# Editing an antibody Fv against a GspE N-terminal domain

The starting design was an antibody Fv that had no reliable predicted position on its target, the type II secretion system protein GspE N-terminal domain-containing protein from Spirochaetota. Nothing here was measured: the structures were predicted, and every ranking was inferred from them.

Target sequence: MKKIGELFIENKVLTQKELDSALKIQKSLDVKRPLGEILVDLGLITYDKLINYIDIQLKALEESIR

Starting Fv: VH: QVQLVQSGAEVKKPGSSVKVSCEASGVTFDIYIDSWVRQAPGQGLEWMGGIAPIFGKANYAQKFQGRVTITADGLTSTVYMELSRLRSEDTAVYFCARLTLNVKTLPLKSIIWGQGTMVTVSA VL: DIQMTQSPSSLSASVGDRVTITCRASQSVKIKLNWYQQKPGKAPSLLIFSASSLYSGVPSRFSGSGSGTDFTLTISSLQPEDFATYYCQQILNMPYTFGQGTKVEIK

Co-folded model of the target and the binder:
């Protein structure tokens, strides 16, 4: 299953530099938070876009299991 | 504590551009998003756009897309808003605002506003 | 864009009154909702963040409630310094839109 960050790179939603910086912030947090929520809080993506890509990710997983 | 100091008032002709600066005084290691908000005389607050300077990516309200450019200079701790093709309807006070996030948890920590910059567009 | 609608647009009240201002979002903003006070000629100031959290230094007569699409700012006992215009703002998605404002005037 592709991680949501990989989908964002492939679809040019984020640059690799932006993704790497967000992942570094994620690792530095005291409380574990999903990458998508961090991206929304930092203004890099909208919540609607996050939900759309989560749906794409889940649909791809469902197809691979069949 | 960080303070936001904006450039002075401007009088502009229709069709021209204006560039307003917002300088942060003080040192911070926090993550923040800087926004530009305007208020026409007697009107409400209107969010124009914002930038997370650590990423350098600006986002704009659809109304202003193509006319506004927001940039950040990390060396001078200054964020800029440039509005082009000015019209009389662009007469407003322009505020910068800094939304500071906690670096460990990312919840909102504070919001700090600049003093405002009056931009008057008249012939 | 998420539209924020405040009600009422204005109200008149006396010192000591309980004042309630509402804000409705066109879609869920979860609890990412701030309330501001603005006096003439000044920048807005934060009162409430995350729908219900009182910002440091703000008097306890101010309170916020709600989640999702419906939010309320309450002033339990209006004071002379509270005559101002109040704005809600969602900060879930850019653009971080404001309500149109509610002017609170002396009766």
């Amino acid at each position: 299953m592709k991680k949501i960050g990989e989908l964002f790179i492939e679809n040019k939603v984020l640059t690799q530099k932006e993704l790497d910086s967000a992942l570094k912030i994620q690792k530095s947090l005291d409380v574990k938070r999903p990458l998508g929520e961090i991206l929304v809080d930092l203004g890099l993506i909208t919540y609607d876009k996050l939900i759309n890509y989560i749906d794409i990710q889940l649909k791809a997983l469902e197809e691979s299991i069949r | 504590q960080v303070q936001l100091v904006q450039s002075g008032a401007e009088v502009k002709k229709p069709g021209s551009s204006v560039k307003v600066s917002c300088e942060a005084s003080g040192v911070t290691f926090d993550i923040y998003i800087d926004s530009w908000v305007r208020q026409a005389p007697g009107q409400g607050l209107e969010w124009m756009g914002g930038i997370a300077p650590i990423f350098g990516k600006a986002n704009y309200a659809q109304k202003f897309q193509g006319r506004v450019t927001i940039t950040a200079d990390g060396l001078t701790s200054t964020v800029y808003m440039e509005l082009s093709r000015l019209r009389s309807e662009d007469t407003a006070v322009y505020f910068c605002a800094r939304l500071t996030l906690n670096v460990k948890t990312l919840p909102l920590k504070s919001i700090i506003w600049g003093q405002g910059t009056m931009v008057t567009v008249s012939a | 864009d998420i539209q924020m609608t405040q009600s009422p647009s204005s109200l008149s009240a006396s010192v000591g009154d309980r004042v309630t201002i509402t804000c409705r979002a066109s879609q869920s903003v979860k609890i990412k909702l701030n309330w501001y006070q603005q006096k003439p000629g000044k920048a807005p100031s934060l009162l409430i963040f995350s729908a219900s959290s009182l910002y440091s230094g703000v008097p306890s007569r101010f309170s916020g409630s709600g989640s999702g699409t419906d939010f309320t700012l309450t002033i339990s006992s209006l004071q002379p310094e509270d005559f101002a215009t109040y704005y809600c703002q969602q900060i879930l998605n850019m653009p971080y839109t404001f309500g149109q404002g509610t002017k609170v005037e002396i009766k």

Numbering runs sequentially along each chain. HC and LC mark the binder's heavy and light chains, and unprefixed residues belong to the target. Each mutant was made from, and compared with, the best design so far, the incumbent.

## CDR-H3 and CDR-L1

The first mutant combined HC N102→D and HC P107→R in CDR-H3 with LC K32→R in CDR-L1, and it ranked higher than the start. A pose emerged in which LC R32 formed a salt bridge with D41, despite lying near the positive R33. Neither new HC residue held a lasting contact, so any contribution from them was presumably indirect. All three edits were carried forward.

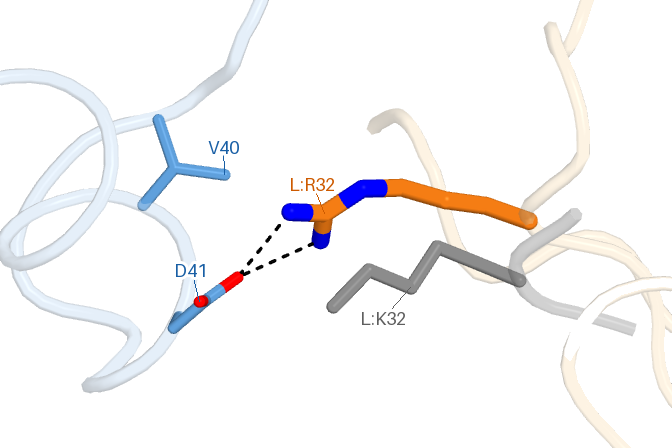
LC K32→R near V40 and D41, with the old side chain gray, the new one orange and target residues blue. Throughout, dashed lines are the polar contacts of just the one model drawn; the text goes by what most predictions agree on, which may be fewer bonds.

## The loops around L42 and Y47

HC I33→T in CDR-H1, paired with HC L101→F in CDR-H3, ranked higher and became the incumbent. Threonine rested against L42 as isoleucine had, and position 101 still only grazed D41. Elsewhere, HC L106 gained a backbone hydrogen bond to R33 but left I25, and HC I31 left L42. The benefit may have come from this resettling of the loops.

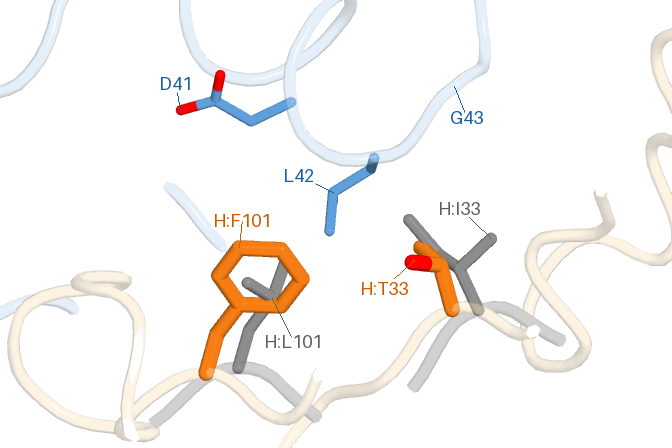
HC I33→T and HC L101→F beside D41, L42 and G43.

With HC T33→G plus LC L92→M and LC N93→Y in CDR-L3, the mutant ranked far lower and was dropped. No dependable pose remained. HC T33 had lain against L42 and LC L92 against Y47, while LC N93 had hydrogen-bonded to the backbone of Y47 and D48 and to the D48 side chain. A bulky tyrosine probably could not reproduce that compact amide's bonding, though any of the edits could have been responsible.

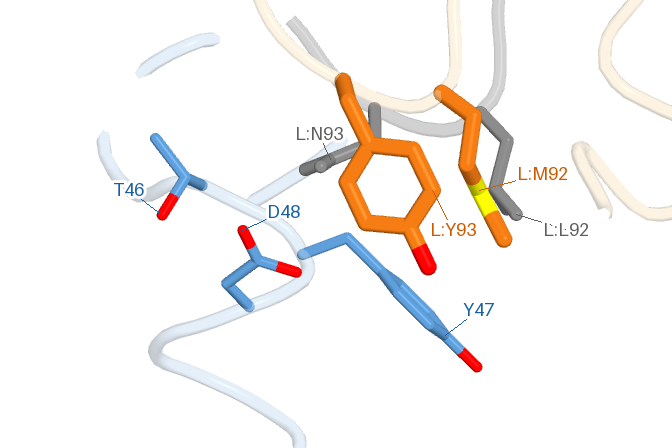
LC N93→Y and LC L92→M with T46, Y47 and D48.

HC T33→I and HC L99→G, the latter in CDR-H3, ranked about level with the incumbent, which stayed. Both β-branched residues at 33 reached L42, and position 99 had no stable contact either way. This suggested that the threonine hydroxyl was dispensable.

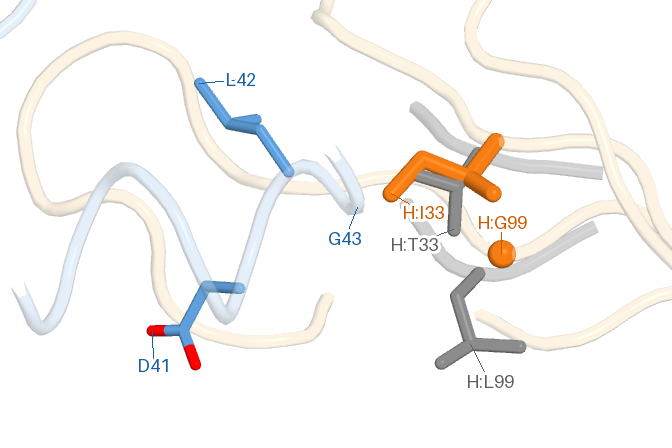
HC T33→I and HC L99→G near D41, L42 and G43.

Combining HC T33→R with HC L106→F in CDR-H3 left the ranking essentially unchanged. Arginine kept the L42 contact and added a hydrogen bond to the D41 backbone. HC L106 had nestled among L29, R33, I38 and L42; phenylalanine gave up packing against R33, kept the backbone bond to it, and reached I25 and D41. HC F101 also settled against D41. The patch evidently had room for a ring, but the extra contacts brought no advantage, and neither edit was kept.

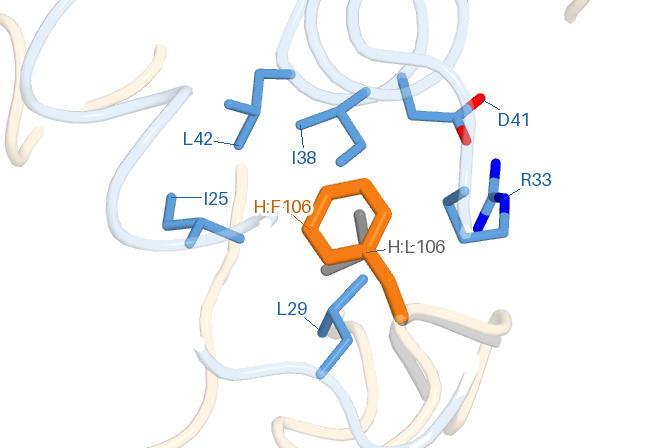
HC L106→F among I25, L29, R33, I38, D41 and L42.

The mutant carrying HC L106→P and LC L92→W ranked far lower. It could not be placed reliably and was discarded. Proline restricts the backbone and has less reach than leucine, so it may have disturbed both the hydrophobic fit and the bond to R33. Tryptophan could equally have been too large beside Y47.

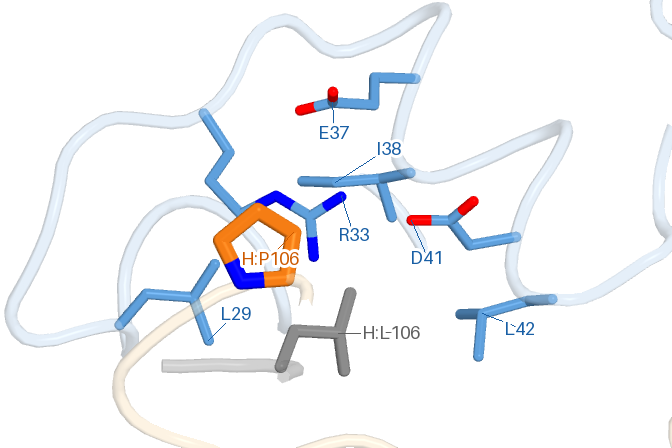
HC L106→P, laid onto the earlier design's pose, with L29, R33, E37, I38, D41 and L42.

## CDR-H2 and the light-chain loops

HC K57→M in CDR-H2 and HC T105→I in CDR-H3 together ranked lower, so the incumbent held. The lysine had made a salt bridge with E18 and hydrogen bonds to the backbone of V13 and L44. Methionine, lacking the charged amine, kept only the packing against L44, while position 105 touched V31 before and after. HC F55 gained A22 and I25, HC F101 gained L42, and LC R32 moved clear of R33, but these shifts apparently did not repay the lost polar bonds.

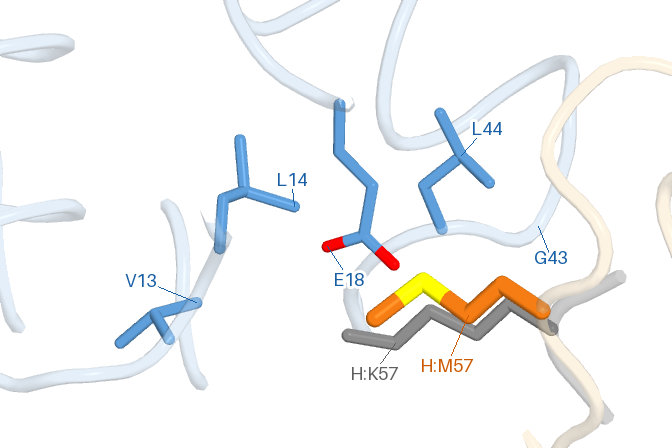
HC K57→M near V13, L14, E18, G43 and L44.

Next came HC F55→S in CDR-H2 with LC Y96→M in CDR-L3, which ranked far lower and was set aside. The prediction no longer settled on a pose. The phenylalanine had covered E18, S21, L42 and L44, a surface serine is too small to span. LC Y96 had merely brushed V40, making the missing HC ring the likelier cause.

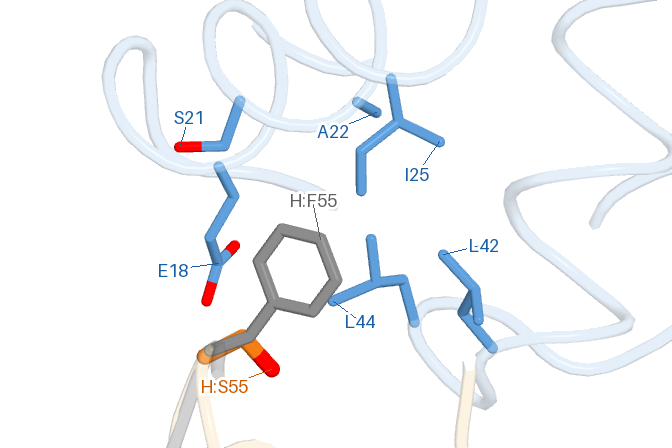
HC F55→S, laid onto the earlier design's pose, with E18, S21, A22, I25, L42 and L44.

LC R32→F with LC Y96→L ranked lower, and neither edit survived. Phenylalanine lay against Y47 and I51 but could not form the D41 salt bridge, and leucine lost the faint V40 contact. LC N93 also lost its Y47 packing and its bond to the D48 side chain, and HC K57 its bond to L44. Once more, new hydrophobic contacts seemed a poor trade for polar ones.

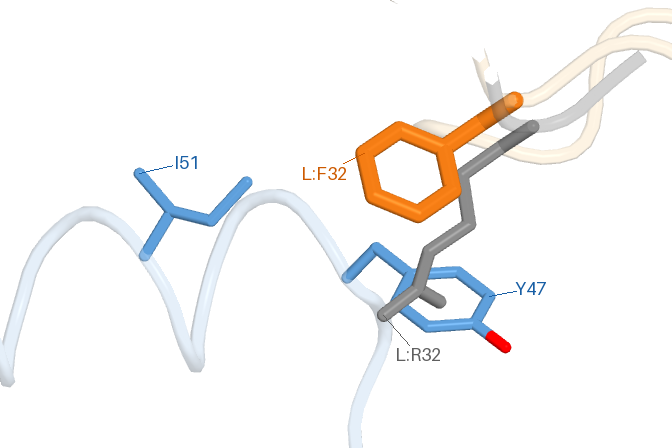
LC R32→F beside Y47 and I51, with the old binder laid onto the new pose.

HC I54→E in CDR-H2 and LC M94→Q in CDR-L3 ranked higher, and both joined the incumbent. Position 54 had no persistent contact in either form, and glutamine kept methionine's contact with T46 but not with G43. HC F55 extended to A22 and I25, while HC K57 lost its bond to L44. Polar side chains may suit these peripheral positions, but the contacts offered no clear explanation.

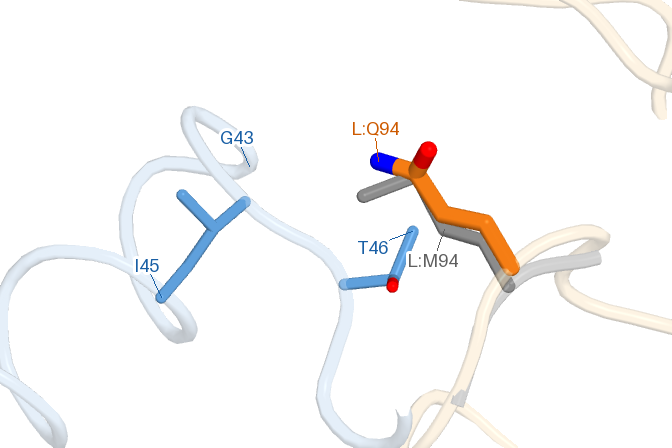
LC M94→Q near G43, I45 and T46.

## CDR-H1 and nearby positions

For HC Y32→H in CDR-H1 with HC T100→L in CDR-H3, the ranking barely moved. Neither position engaged the target steadily before or after, and the incumbent remained.

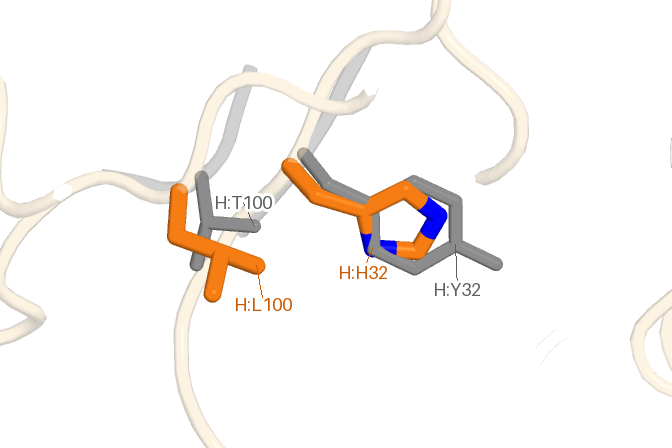
HC Y32→H and HC T100→L, with no target residue close enough to draw.

HC Y32→H was then paired with LC I31→T in CDR-L1 and ranked about the same. The smaller, polar residue at LC 31 found no stable partner, just like the isoleucine, and the pair was not adopted.

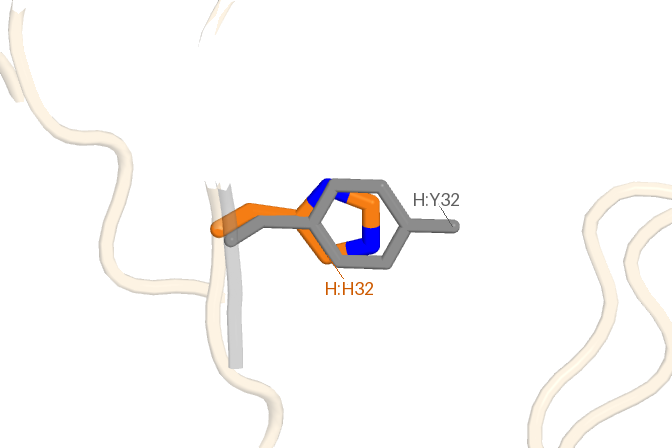
HC Y32→H, with no target residue near enough to show.

HC T28→S in CDR-H1, alongside LC I31→T, ranked neither clearly higher nor lower and was also left behind. These side chains made no lasting contacts either, a reminder that a CDR residue need not be an interface residue.

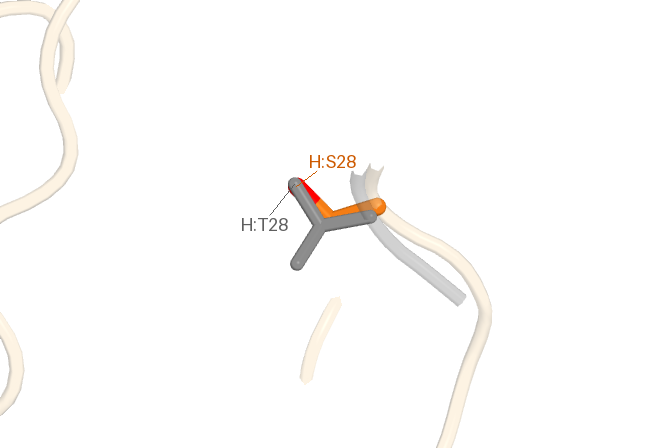
HC T28→S, with no target residue in drawing range.

## The loops facing L29 to D41

HC T33→A, HC K104→L and HC L106→V, the last two in CDR-H3, ranked far lower as a set and were rejected. The pose became uncertain. HC K104 had lain against D30, bonded backbone to backbone, which leucine could in principle also do, though without a charge complementary to the aspartate. Shortening HC 106 probably weakened its fit against L29, R33 and I38, and alanine offered L42 less surface. The individual effects could not be separated.

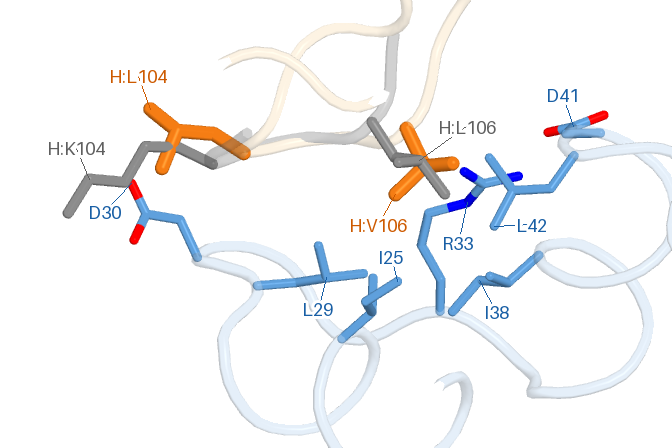
HC L106→V and HC K104→L with I25, L29, D30, R33, I38, D41 and L42.

HC I111→V in CDR-H3 and LC R32→K, a return to the starting residue, ranked higher and were kept. Lysine preserved the D41 salt bridge, though near R33, and position 111 had no steady contact before or after. HC K57 regained its bond to L44 and HC L106 reached D41, while HC F55 withdrew from A22, I25 and L42. Those mixed shifts left the cause unclear, but either basic residue could evidently pair with D41.

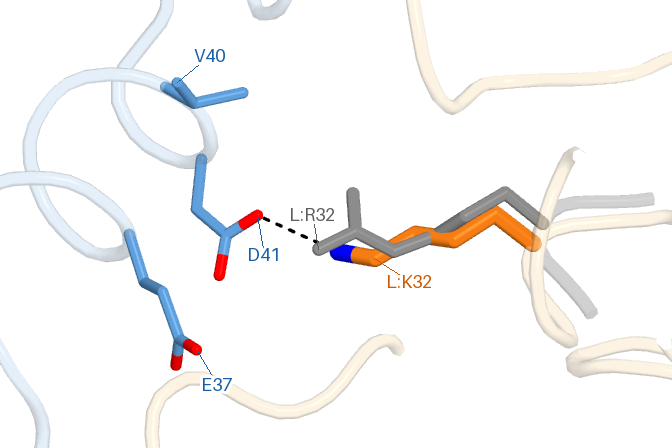
LC R32→K near E37, V40 and D41.

HC T105→N with LC L92→I ranked lower, leaving the incumbent in place. HC T105 had only skimmed L29, V31 and R33, whereas the asparagine made a backbone hydrogen bond to R33. Isoleucine, however, turned the packing against Y47 into a glancing contact with Y47 and V40. LC N93 lost its bond to the D48 backbone, HC K57 its bond to L44, and HC L106 its D41 contact, although HC F55 recovered A22, I25 and L42. Branching close to the backbone at LC 92 may have unsettled the fit.

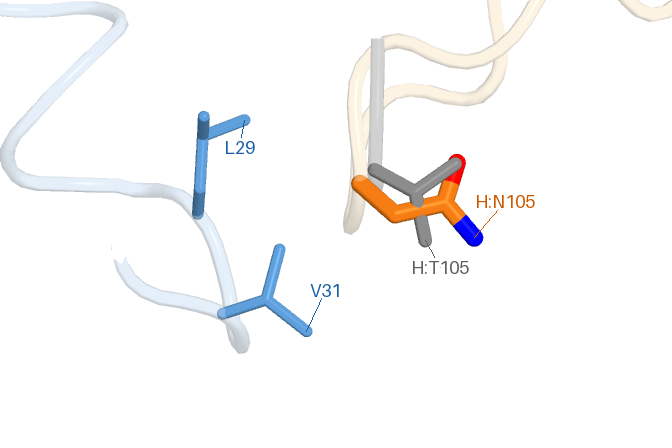
HC T105→N beside L29 and V31.

## What the predictions favored across the interface

The best design was the incumbent produced by HC I111→V and LC R32→K. It also carried HC I33→T, HC I54→E, HC L101→F, HC N102→D, HC P107→R and LC M94→Q. It ranked far higher than the start, with a moderately confident predicted interface.

Final Fv: VH: QVQLVQSGAEVKKPGSSVKVSCEASGVTFDIYTDSWVRQAPGQGLEWMGGIAPEFGKANYAQKFQGRVTITADGLTSTVYMELSRLRSEDTAVYFCARLTFDVKTLRLKSVIWGQGTMVTVSA VL: DIQMTQSPSSLSASVGDRVTITCRASQSVKIKLNWYQQKPGKAPSLLIFSASSLYSGVPSRFSGSGSGTDFTLTISSLQPEDFATYYCQQILNQPYTFGQGTKVEIK

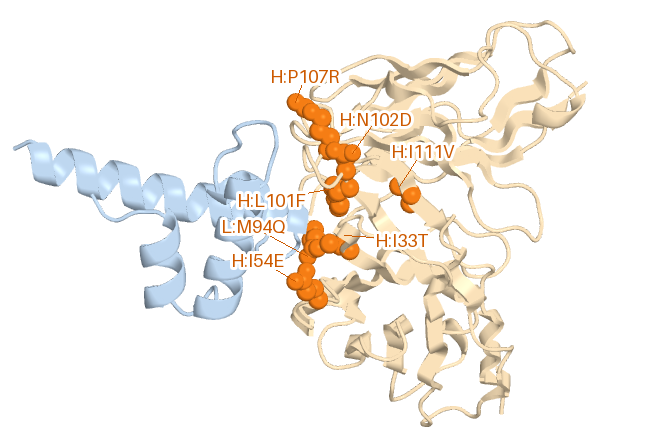
The final complex, with the target pale blue, the binder pale orange and side chains differing from the start as orange spheres.

The predictions favored large hydrophobic side chains at two sites: phenylalanine at HC 55, over E18, S21 and L44, and leucine or phenylalanine at HC 106, against L29 and I38 with a backbone bond to R33. They favored positive charges facing the target's acids, with lysine at HC 57 for E18 and lysine or arginine at LC 32 for D41. Around Y47 and D48, they favored leucine at LC 92 and a small hydrogen-bonding amide at LC 93. HC K104 at D30, HC I31 at I25, LC K30 at Y47 and LC Q94 at T46 completed the modelled interface.

The changes to avoid were neutralizing HC 57 or LC 32, shrinking HC 55, shortening or stiffening HC 106, cutting HC 33 down to glycine or alanine, and reshaping LC 92 or LC 93. Each was tested only alongside other edits, so these cautions remain inferences, and extra packing was no guarantee of better predicted binding.